# Reading a nanobody interface, side chain by side chain

The starting design is a nanobody that sits against strands and loops of its target, a DUF1566 domain-containing protein from Comamonadaceae.

Target sequence: MKVHPNTLPAVLPAFGSVIAGQGGMLAAILRGPIVDGIEQPPFALLVSDATEGEFEDIAWGEYGKDVPGTSSRTDGKANTEAMALTNCPAALRVRELVIDGHSDWYLPSLGELNSAAANVPELFSTEDYYWTSTQHSRLTAFVQDFEDGNSTWGDKGGERRVRAFRRTPLDALTT

Starting design: EVQLVESGGGLVQAGGSLRLSCVASGIPSLSDFMAWYRQPPGNERDWVATIDKKQTNYADSVKGRFTVSRDNAKNTLYLQMNSLEPEDTATYYCWDPQYEIWGQGTLVTVSS

The predicted pose of the binder on its target:
Amino acid sequence: MKVHPNTLPAVLPAFGSVIAGQGGMLAAILRGPIVDGIEQPPFALLVSDATEGEFEDIAWGEYGKDVPGTSSRTDGKANTEAMALTNCPAALRVRELVIDGHSDWYLPSLGELNSAAANVPELFSTEDYYWTSTQHSRLTAFVQDFEDGNSTWGDKGGERRVRAFRRTPLDALTT
Amino acid sequence: EVQLVESGGGLVQAGGSLRLSCVASGIPSLSDFMAWYRQPPGNERDWVATIDKKQTNYADSVKGRFTVSRDNAKNTLYLQMNSLEPEDTATYYCWDPQYEIWGQGTLVTVSS
Repeated sequence: MKVHPNTLPAVLPAFGSVIAGQGGMLAAILRGPIVDGIEQPPFALLVSDATEGEFEDIAWGEYGKDVPGTSSRTDGKANTEAMALTNCPAALRVRELVIDGHSDWYLPSLGELNSAAANVPELFSTEDYYWTSTQHSRLTAFVQDFEDGNSTWGDKGGERRVRAFRRTPLDALTT
Repeated sequence: EVQLVESGGGLVQAGGSLRLSCVASGIPSLSDFMAWYRQPPGNERDWVATIDKKQTNYADSVKGRFTVSRDNAKNTLYLQMNSLEPEDTATYYCWDPQYEIWGQGTLVTVSS
């Protein structure tokens, strides 16, 4: 098992800048997940360009149906995988994307989309809520508002916007 | 305690209209997100409509016939139901996901 040093690059691109070859713009730098008791290296959270990676009128999933494995407020990749296993439209829509040769797009968790709201709110529409991959209850999932920066709940069968995100190692930011 | 009480149900002929009310008590204001559900006899509870700060959403089966609205001064959620069909027969519930509470329901019966 290889343990990465928990360091940041000496120079980071500006938030909101296009990261060449990576399919999107820098939205955040986040701590790595804990795997087998070991914190993994930090990573860059990238948001897709809206013309390629944002979709309107998408349901989160089937209302009234609990979707196991989607309660993480920080791991949207894991949540999205669980959503896709139960054919949730929001997850399926972003998982079919190939942008700049990358196919590892996912629906951000509550914490991931909160981070984007803090760093790059100008990249999002203020007209609708955006779905997160974080389930709140069997009836609702979390949504993010970019007008006021708050998060709240939406009914899973309601149609809202989705925006695709992906992760990349920090050393990919220096290409 | 927080309570939701629905009213306005009853018997109506097909093609008719009803307006349901859901009064919230025990909170200073309605939650930003509120919803209507219905439970047809012998069936599961189905989503009908949602209202939040930005939009309203409707199940396909009721689009164009039902309108959800709210009066925050009265802590009241409304469902205007027009062009009612026998398939709309159900107990109607309001739902507040912030407090995870349901009302007790109001029965709507649409006769053919």

Numbering runs sequentially along each chain, without an antibody scheme. The binder's second binding loop, CDR2, meets a largely acidic patch that includes the target's Asp128, Asp145, Glu147 and Asp148. Phe33 in CDR1 lies on the target strand from Trp153 to Asp155, while CDR3 and framework residues reach the target's Tyr63, Leu139 and Trp153.

All structures and outcomes here come from computation, not experiment. Each trial modifies the running best, initially the starting design.

## CDR2 and the acidic patch

The binder's Asn57 rests against the target's Gly158. Does a variant with serine in place of Asn57 retain less affinity than the running best? No, its predicted affinity is about the same, and the replacement is not kept. Serine only grazes the target's Gly158 and Glu159, which suggests that the original contact contributes little.

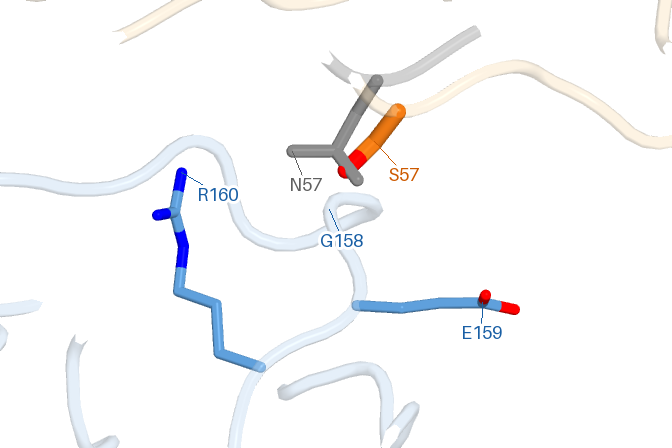
Serine (orange) in place of Asn57 (gray), with the target's Gly158, Glu159 and Arg160 in blue. These views use one predicted model apiece and draw its polar contacts as dashes; the text follows the consensus of the predictions, so the two can differ.

The binder's Gln55 hydrogen-bonds to the target's backbone at Glu159. With phenylalanine in place of Gln55, does the binder hold on any differently? Yes, it is predicted to lose some hold. The variant cannot be placed reliably, but phenylalanine's ring cannot supply that hydrogen bond and probably suits these charged surroundings poorly.

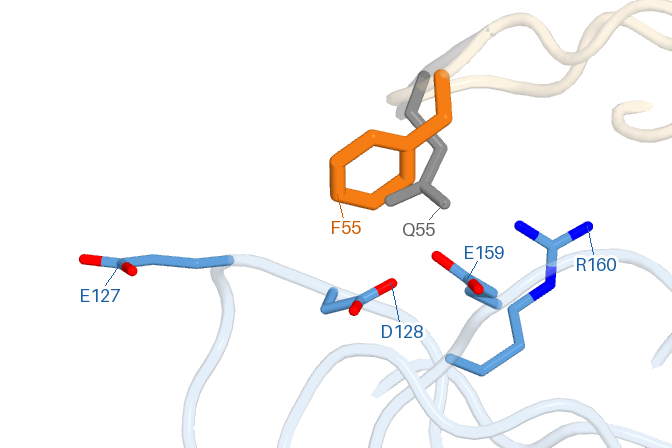
Phenylalanine in place of Gln55, with the target's Asp128, Glu159 and Arg160.

The binder's Lys53 forms salt bridges with the target's Asp145 and Asp148. Could tyrosine in place of Lys53 boost affinity? No, predicted binding falls sharply. No dependable arrangement emerges, and the likely cost is the positive charge that complemented those aspartates.

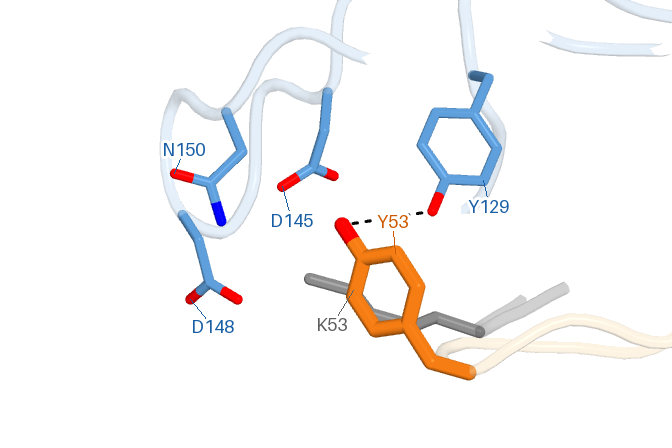
Tyrosine in place of Lys53, with the target's Tyr129, Asp145 and Asp148.

Next door, the binder's Lys54 pairs with the target's Asp145 and Glu147, lies along Asp128 and Tyr129, and hydrogen-bonds to the backbone of Thr126. Should leucine in place of Lys54 go forward? No; it seems to undermine modelled binding severely. The new contacts are uncertain. Leucine can imitate lysine's hydrocarbon stem but not its charged tip, so the tip is probably what matters.

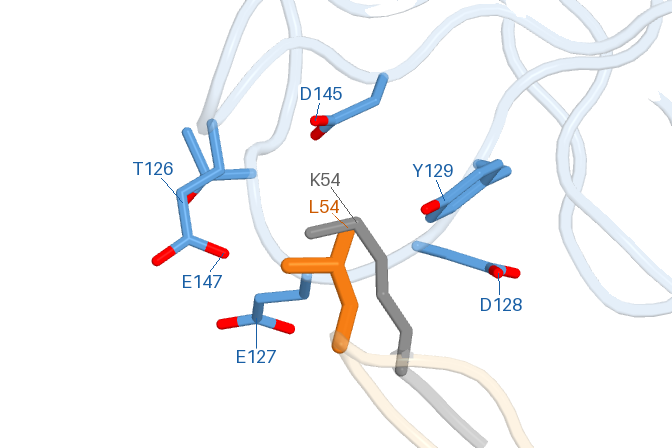
Leucine in place of Lys54, with the target's Thr126, Asp145 and Glu147.

The binder's Asp52 touches the target's Tyr129 and forms a salt bridge with Arg160. Does tyrosine in place of Asp52 leave less affinity? Yes, far less is predicted. The model cannot settle where this variant sits; lost charge pairing and added bulk are both plausible causes.

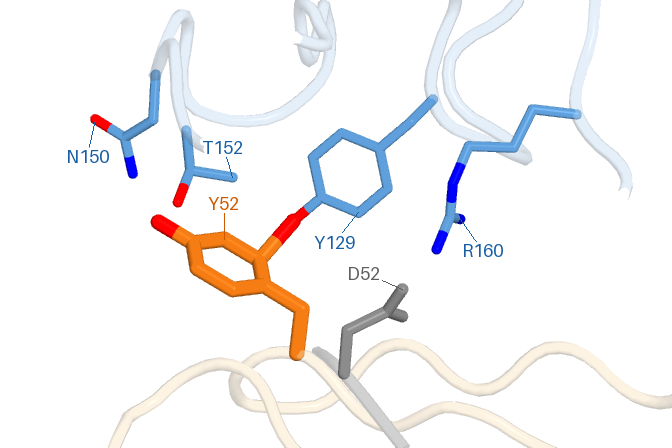
Tyrosine in place of Asp52, with the target's Tyr129, Thr152 and Arg160.

## CDR2 and CDR3 around the target's strands

While the binder's Lys53 pairs with the target's Asp145 and Asp148, Glu100 in CDR3 just brushes the target's His136. With isoleucine in place of Lys53 and threonine in place of Glu100, does the hold change? Yes, the predicted hold is much weaker, and the geometry is unresolved. Losing the charge at position 53 would fit the tyrosine result there, but this trial cannot divide the blame between its replacements.

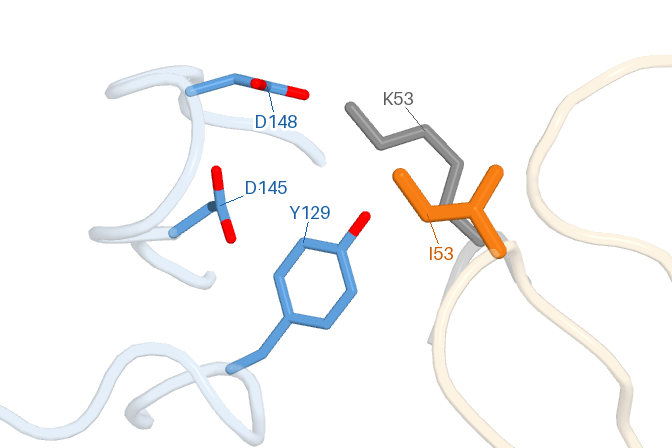
Isoleucine in place of Lys53, with the target's Tyr129, Asp145 and Asp148.

Pro97 in the binder's CDR3 makes no lasting contact with the target. Could isoleucine in place of Pro97 strengthen binding? Yes, the predicted gain is large, and this variant becomes the running best.

The backbone of Ile97 hydrogen-bonds to the target's Trp153, and the residue nestles against Gly154 and Asp155. Nearby, the binder's Phe33 trades the target's Trp153 and Asp155 for Tyr129. Proline lacks a backbone NH and restricts a loop's shape, so replacing it probably lets CDR3 engage the strand.

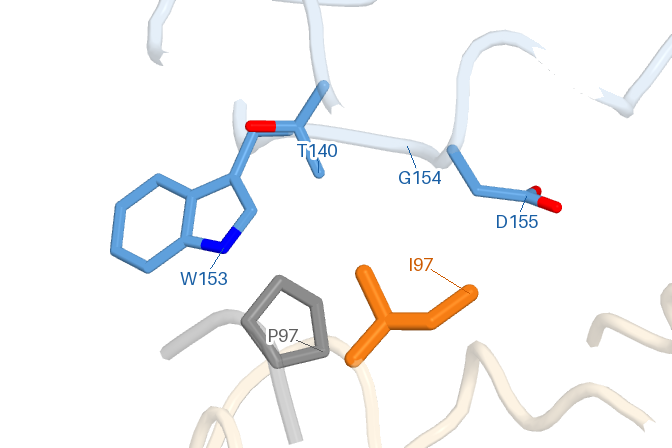
Isoleucine in place of Pro97, with the target's Trp153, Gly154 and Asp155.

Back in CDR2, the binder's Asp52 is the partner of the target's Arg160. Should arginine in place of Asp52 join the design? No; computed binding suffers greatly. There is no trustworthy structure to inspect, but a long, positive side chain could crowd and repel Arg160. Together with the tyrosine result, this argues for a small acid here.

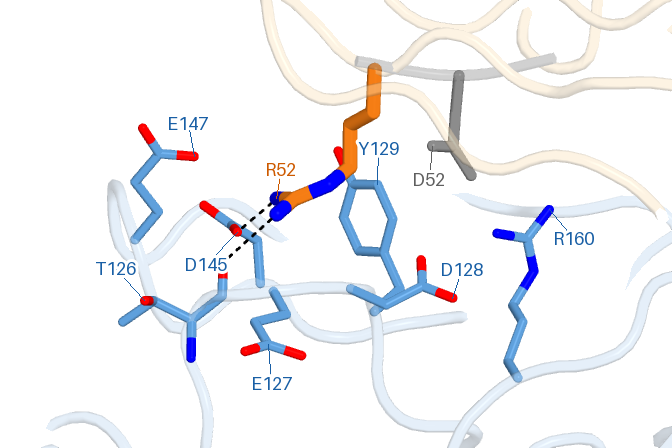
Arginine in place of Asp52, with the target's Asp128, Tyr129 and Arg160.

The binder's Thr50 touches and hydrogen-bonds to the target's Asp155, while its Lys54 bridges the target's Asp145 and Glu147. Does a variant with serine in place of Thr50 and arginine in place of Lys54 retain less affinity? No, it is expected to retain about the same, and the running best stands. Serine keeps the hydrogen bond, and arginine keeps the salt bridges while losing the bond to the target's Thr126 backbone. Preserving the hydroxyl and the charge likely explains this tolerance.

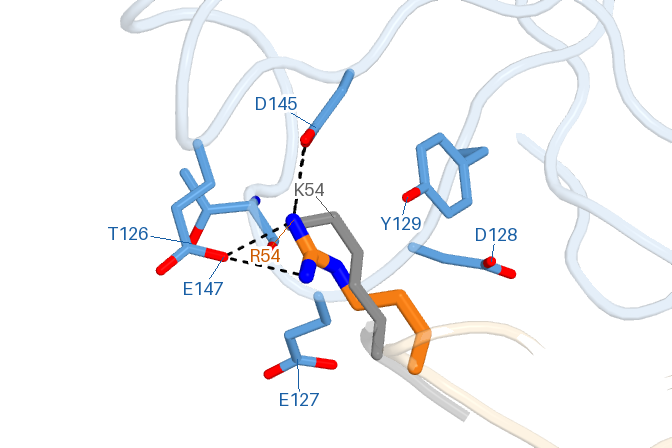
Arginine in place of Lys54, with the target's Thr126, Asp145 and Glu147.

## Near the target's Asp155 and His136

Ala35 in the binder's CDR1 only just reaches the target's Asp155. With isoleucine in place of Ala35, does the binder grip any differently? Yes, its modelled grip is far weaker. Isoleucine presses against Asp155, and contact with the target's Thr140 passes from the binder's Trp95 to Ile97. A larger nonpolar group may crowd the aspartate and shield it from water without offering a polar partner.

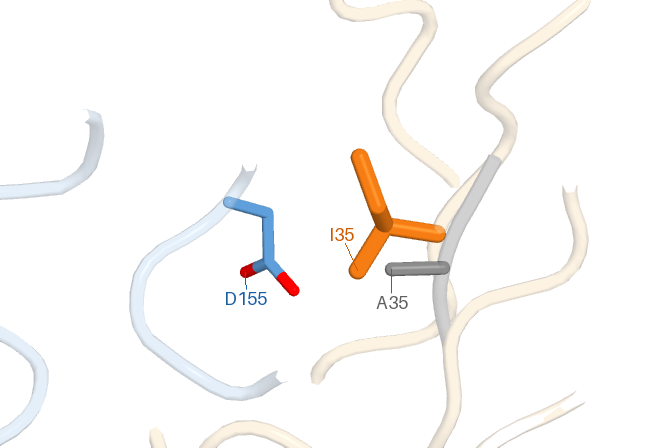
Isoleucine in place of Ala35, with the target's Asp155.

In the running best, the binder's Glu100 hydrogen-bonds to the target's His136. Could lysine in place of Glu100 raise affinity? No, it is predicted to lower it greatly. Lysine lies against the target's Trp153 instead, and the binder's Trp95 loses touch with the target's Leu139 and Thr140. The glutamate may therefore help hold CDR3 in position.

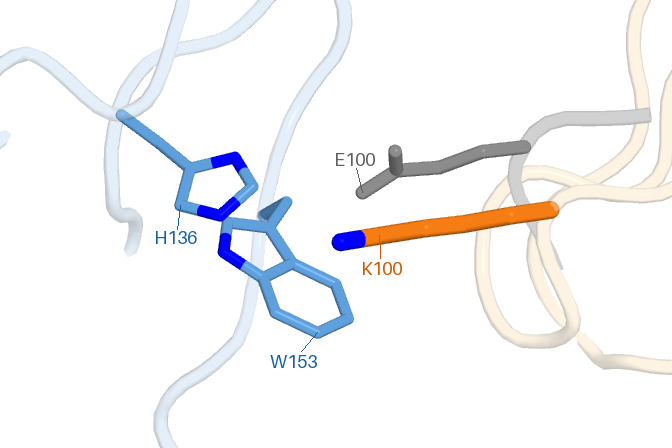
Lysine in place of Glu100, with the target's His136 and Trp153.

The binder's Ala35 offers the target's Asp155 only a glancing contact. Should tyrosine in place of Ala35 be carried forward? No; it appears to damage predicted binding badly. The variant finds no convincing placement. Since tyrosine and isoleucine both fare poorly, limited room is a reasonable inference.

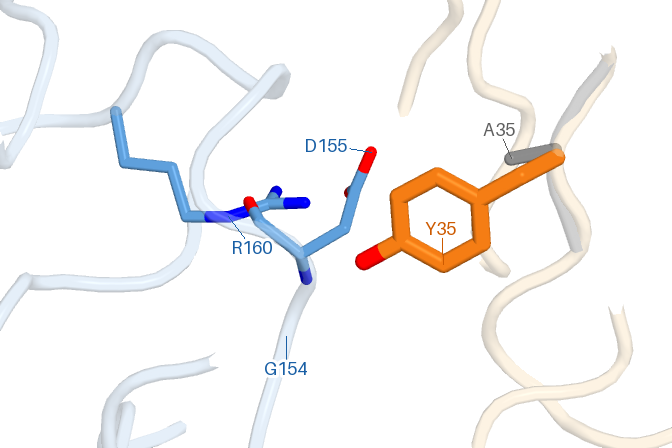
Tyrosine in place of Ala35, laid onto the earlier design's pose, with the target's Gly154, Asp155 and Arg160.

## Around the target's Tyr129 and Arg160

The binder's Lys53 now pairs with the target's Asp148, and its Asn57 hydrogen-bonds to the target's backbone at Glu159. Do arginine in place of Lys53 and serine in place of Asn57 leave less affinity? No, the variant is predicted to have more, and both replacements enter the running best.

Arg53 forms salt bridges with the target's Asp145 and Asp148 and hydrogen-bonds to Tyr129, while Ser57 scarcely meets Glu159. Arginine's broad, charged head is the likelier source of the gain, since serine alone changed little, although that trial used an earlier design.

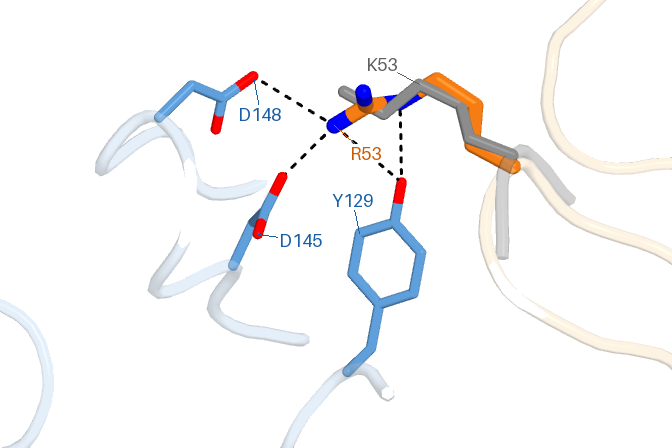
Arginine in place of Lys53, with the target's Tyr129, Asp145 and Asp148.

The binder's Phe33 sits among the target's Tyr129, Thr152, Gly154 and Arg160. With leucine in place of Phe33, is the hold any different? Yes, the computed hold weakens. Of those neighbors, leucine keeps only Tyr129. The binder also loses Asp52's salt bridge to the target's Arg160 and Gln98's hydrogen bond to the target's Trp153 backbone. The wide aromatic ring probably fills this space and steadies the contacts around it.

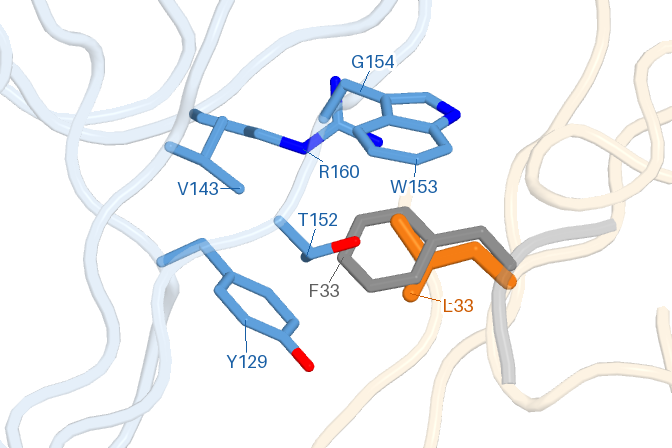
Leucine in place of Phe33, with the target's Tyr129, Thr152, Gly154 and Arg160.

The binder's Gln55 now leans on and hydrogen-bonds to the target's Asp128. Could arginine in place of Gln55 boost binding? Yes, predicted binding improves, and the variant becomes the running best. Arg55 forms salt bridges with the target's Asp57 and Asp128 and hydrogen-bonds to the backbone of Glu159. Unlike phenylalanine, it offers hydrogen-bond donors and a positive charge, which likely suit these acidic loops.

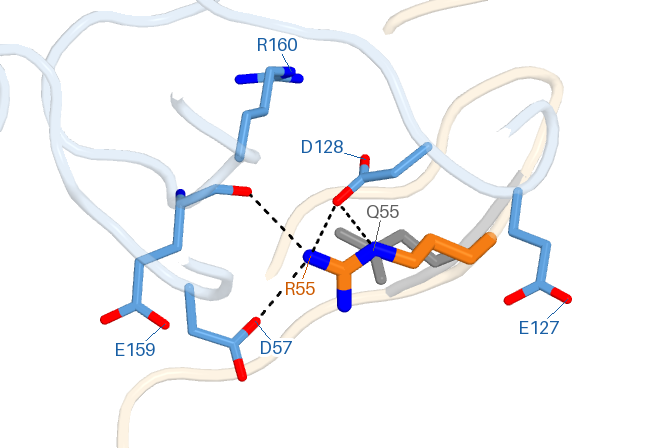
Arginine in place of Gln55, with the target's Asp57, Asp128 and Glu159.

The binder's Thr50 still hydrogen-bonds to the target's Asp155. Should lysine in place of Thr50 be adopted? No; it seems to weaken modelled binding drastically. Lysine does form a salt bridge with Asp155, but the binder's Tyr37 loses its contacts with that aspartate and the target's Tyr63. The binder's Arg55 also ends up near the target's similarly charged Arg160. The long side chain probably disturbs more than its salt bridge repays.

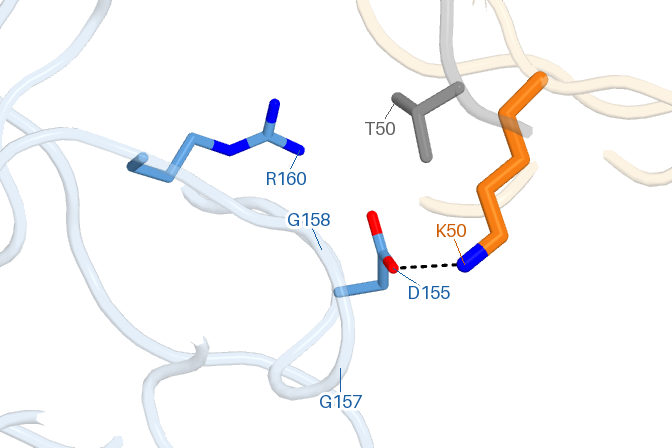
Lysine in place of Thr50, with the target's Asp155, Gly157 and Arg160.

## The whole interface

The best design overall carries arginine in place of both Lys53 and Gln55, serine in place of Asn57, and isoleucine in place of Pro97. It is predicted to bind far better than the starting design, and its interface is modelled with confidence.

Final design: EVQLVESGGGLVQAGGSLRLSCVASGIPSLSDFMAWYRQPPGNERDWVATIDRKRTSYADSVKGRFTVSRDNAKNTLYLQMNSLEPEDTATYYCWDIQYEIWGQGTLVTVSS

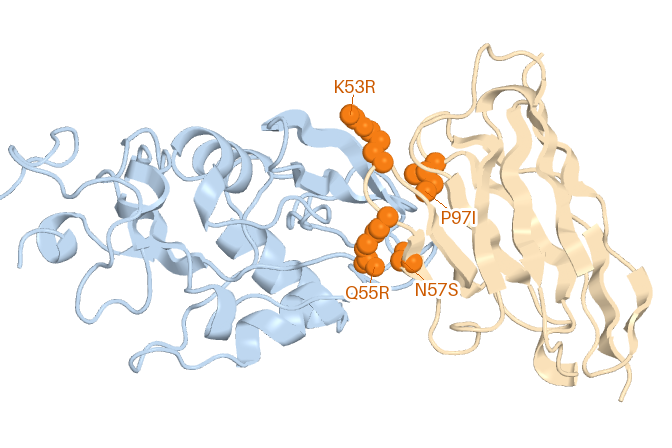
The final complex, with the target pale blue, the binder pale orange and the side chains that differ from the start as orange spheres.

The predictions favor long, positive side chains at binder positions 53, 54 and 55, facing the target's Asp57, Asp128, Asp145, Glu147 and Asp148. Arginine appears at 53 and 55 in the best design, and either lysine or arginine seems to serve at 54. Position 52 calls for the opposite charge, an aspartate to meet the target's Arg160.

Along the target's strand, they favor an aromatic ring at binder position 33 and isoleucine, with its available backbone, at 97, the site of the largest single gain. Near the target's Asp155, small side chains fare best: alanine at binder position 35 and a short hydroxyl-bearing residue at 50. The binder's Glu100 seems worth keeping, while position 57 accepts asparagine or serine. Its Tyr37, Trp47, Trp95 and Trp102 supply further packing, though no trial tests them.

The predictions disfavor aromatic or nonpolar replacements at binder positions 52 to 55, charge reversal at 52 or 100, and added bulk at 35 or 50, even when that bulk brings a new contact.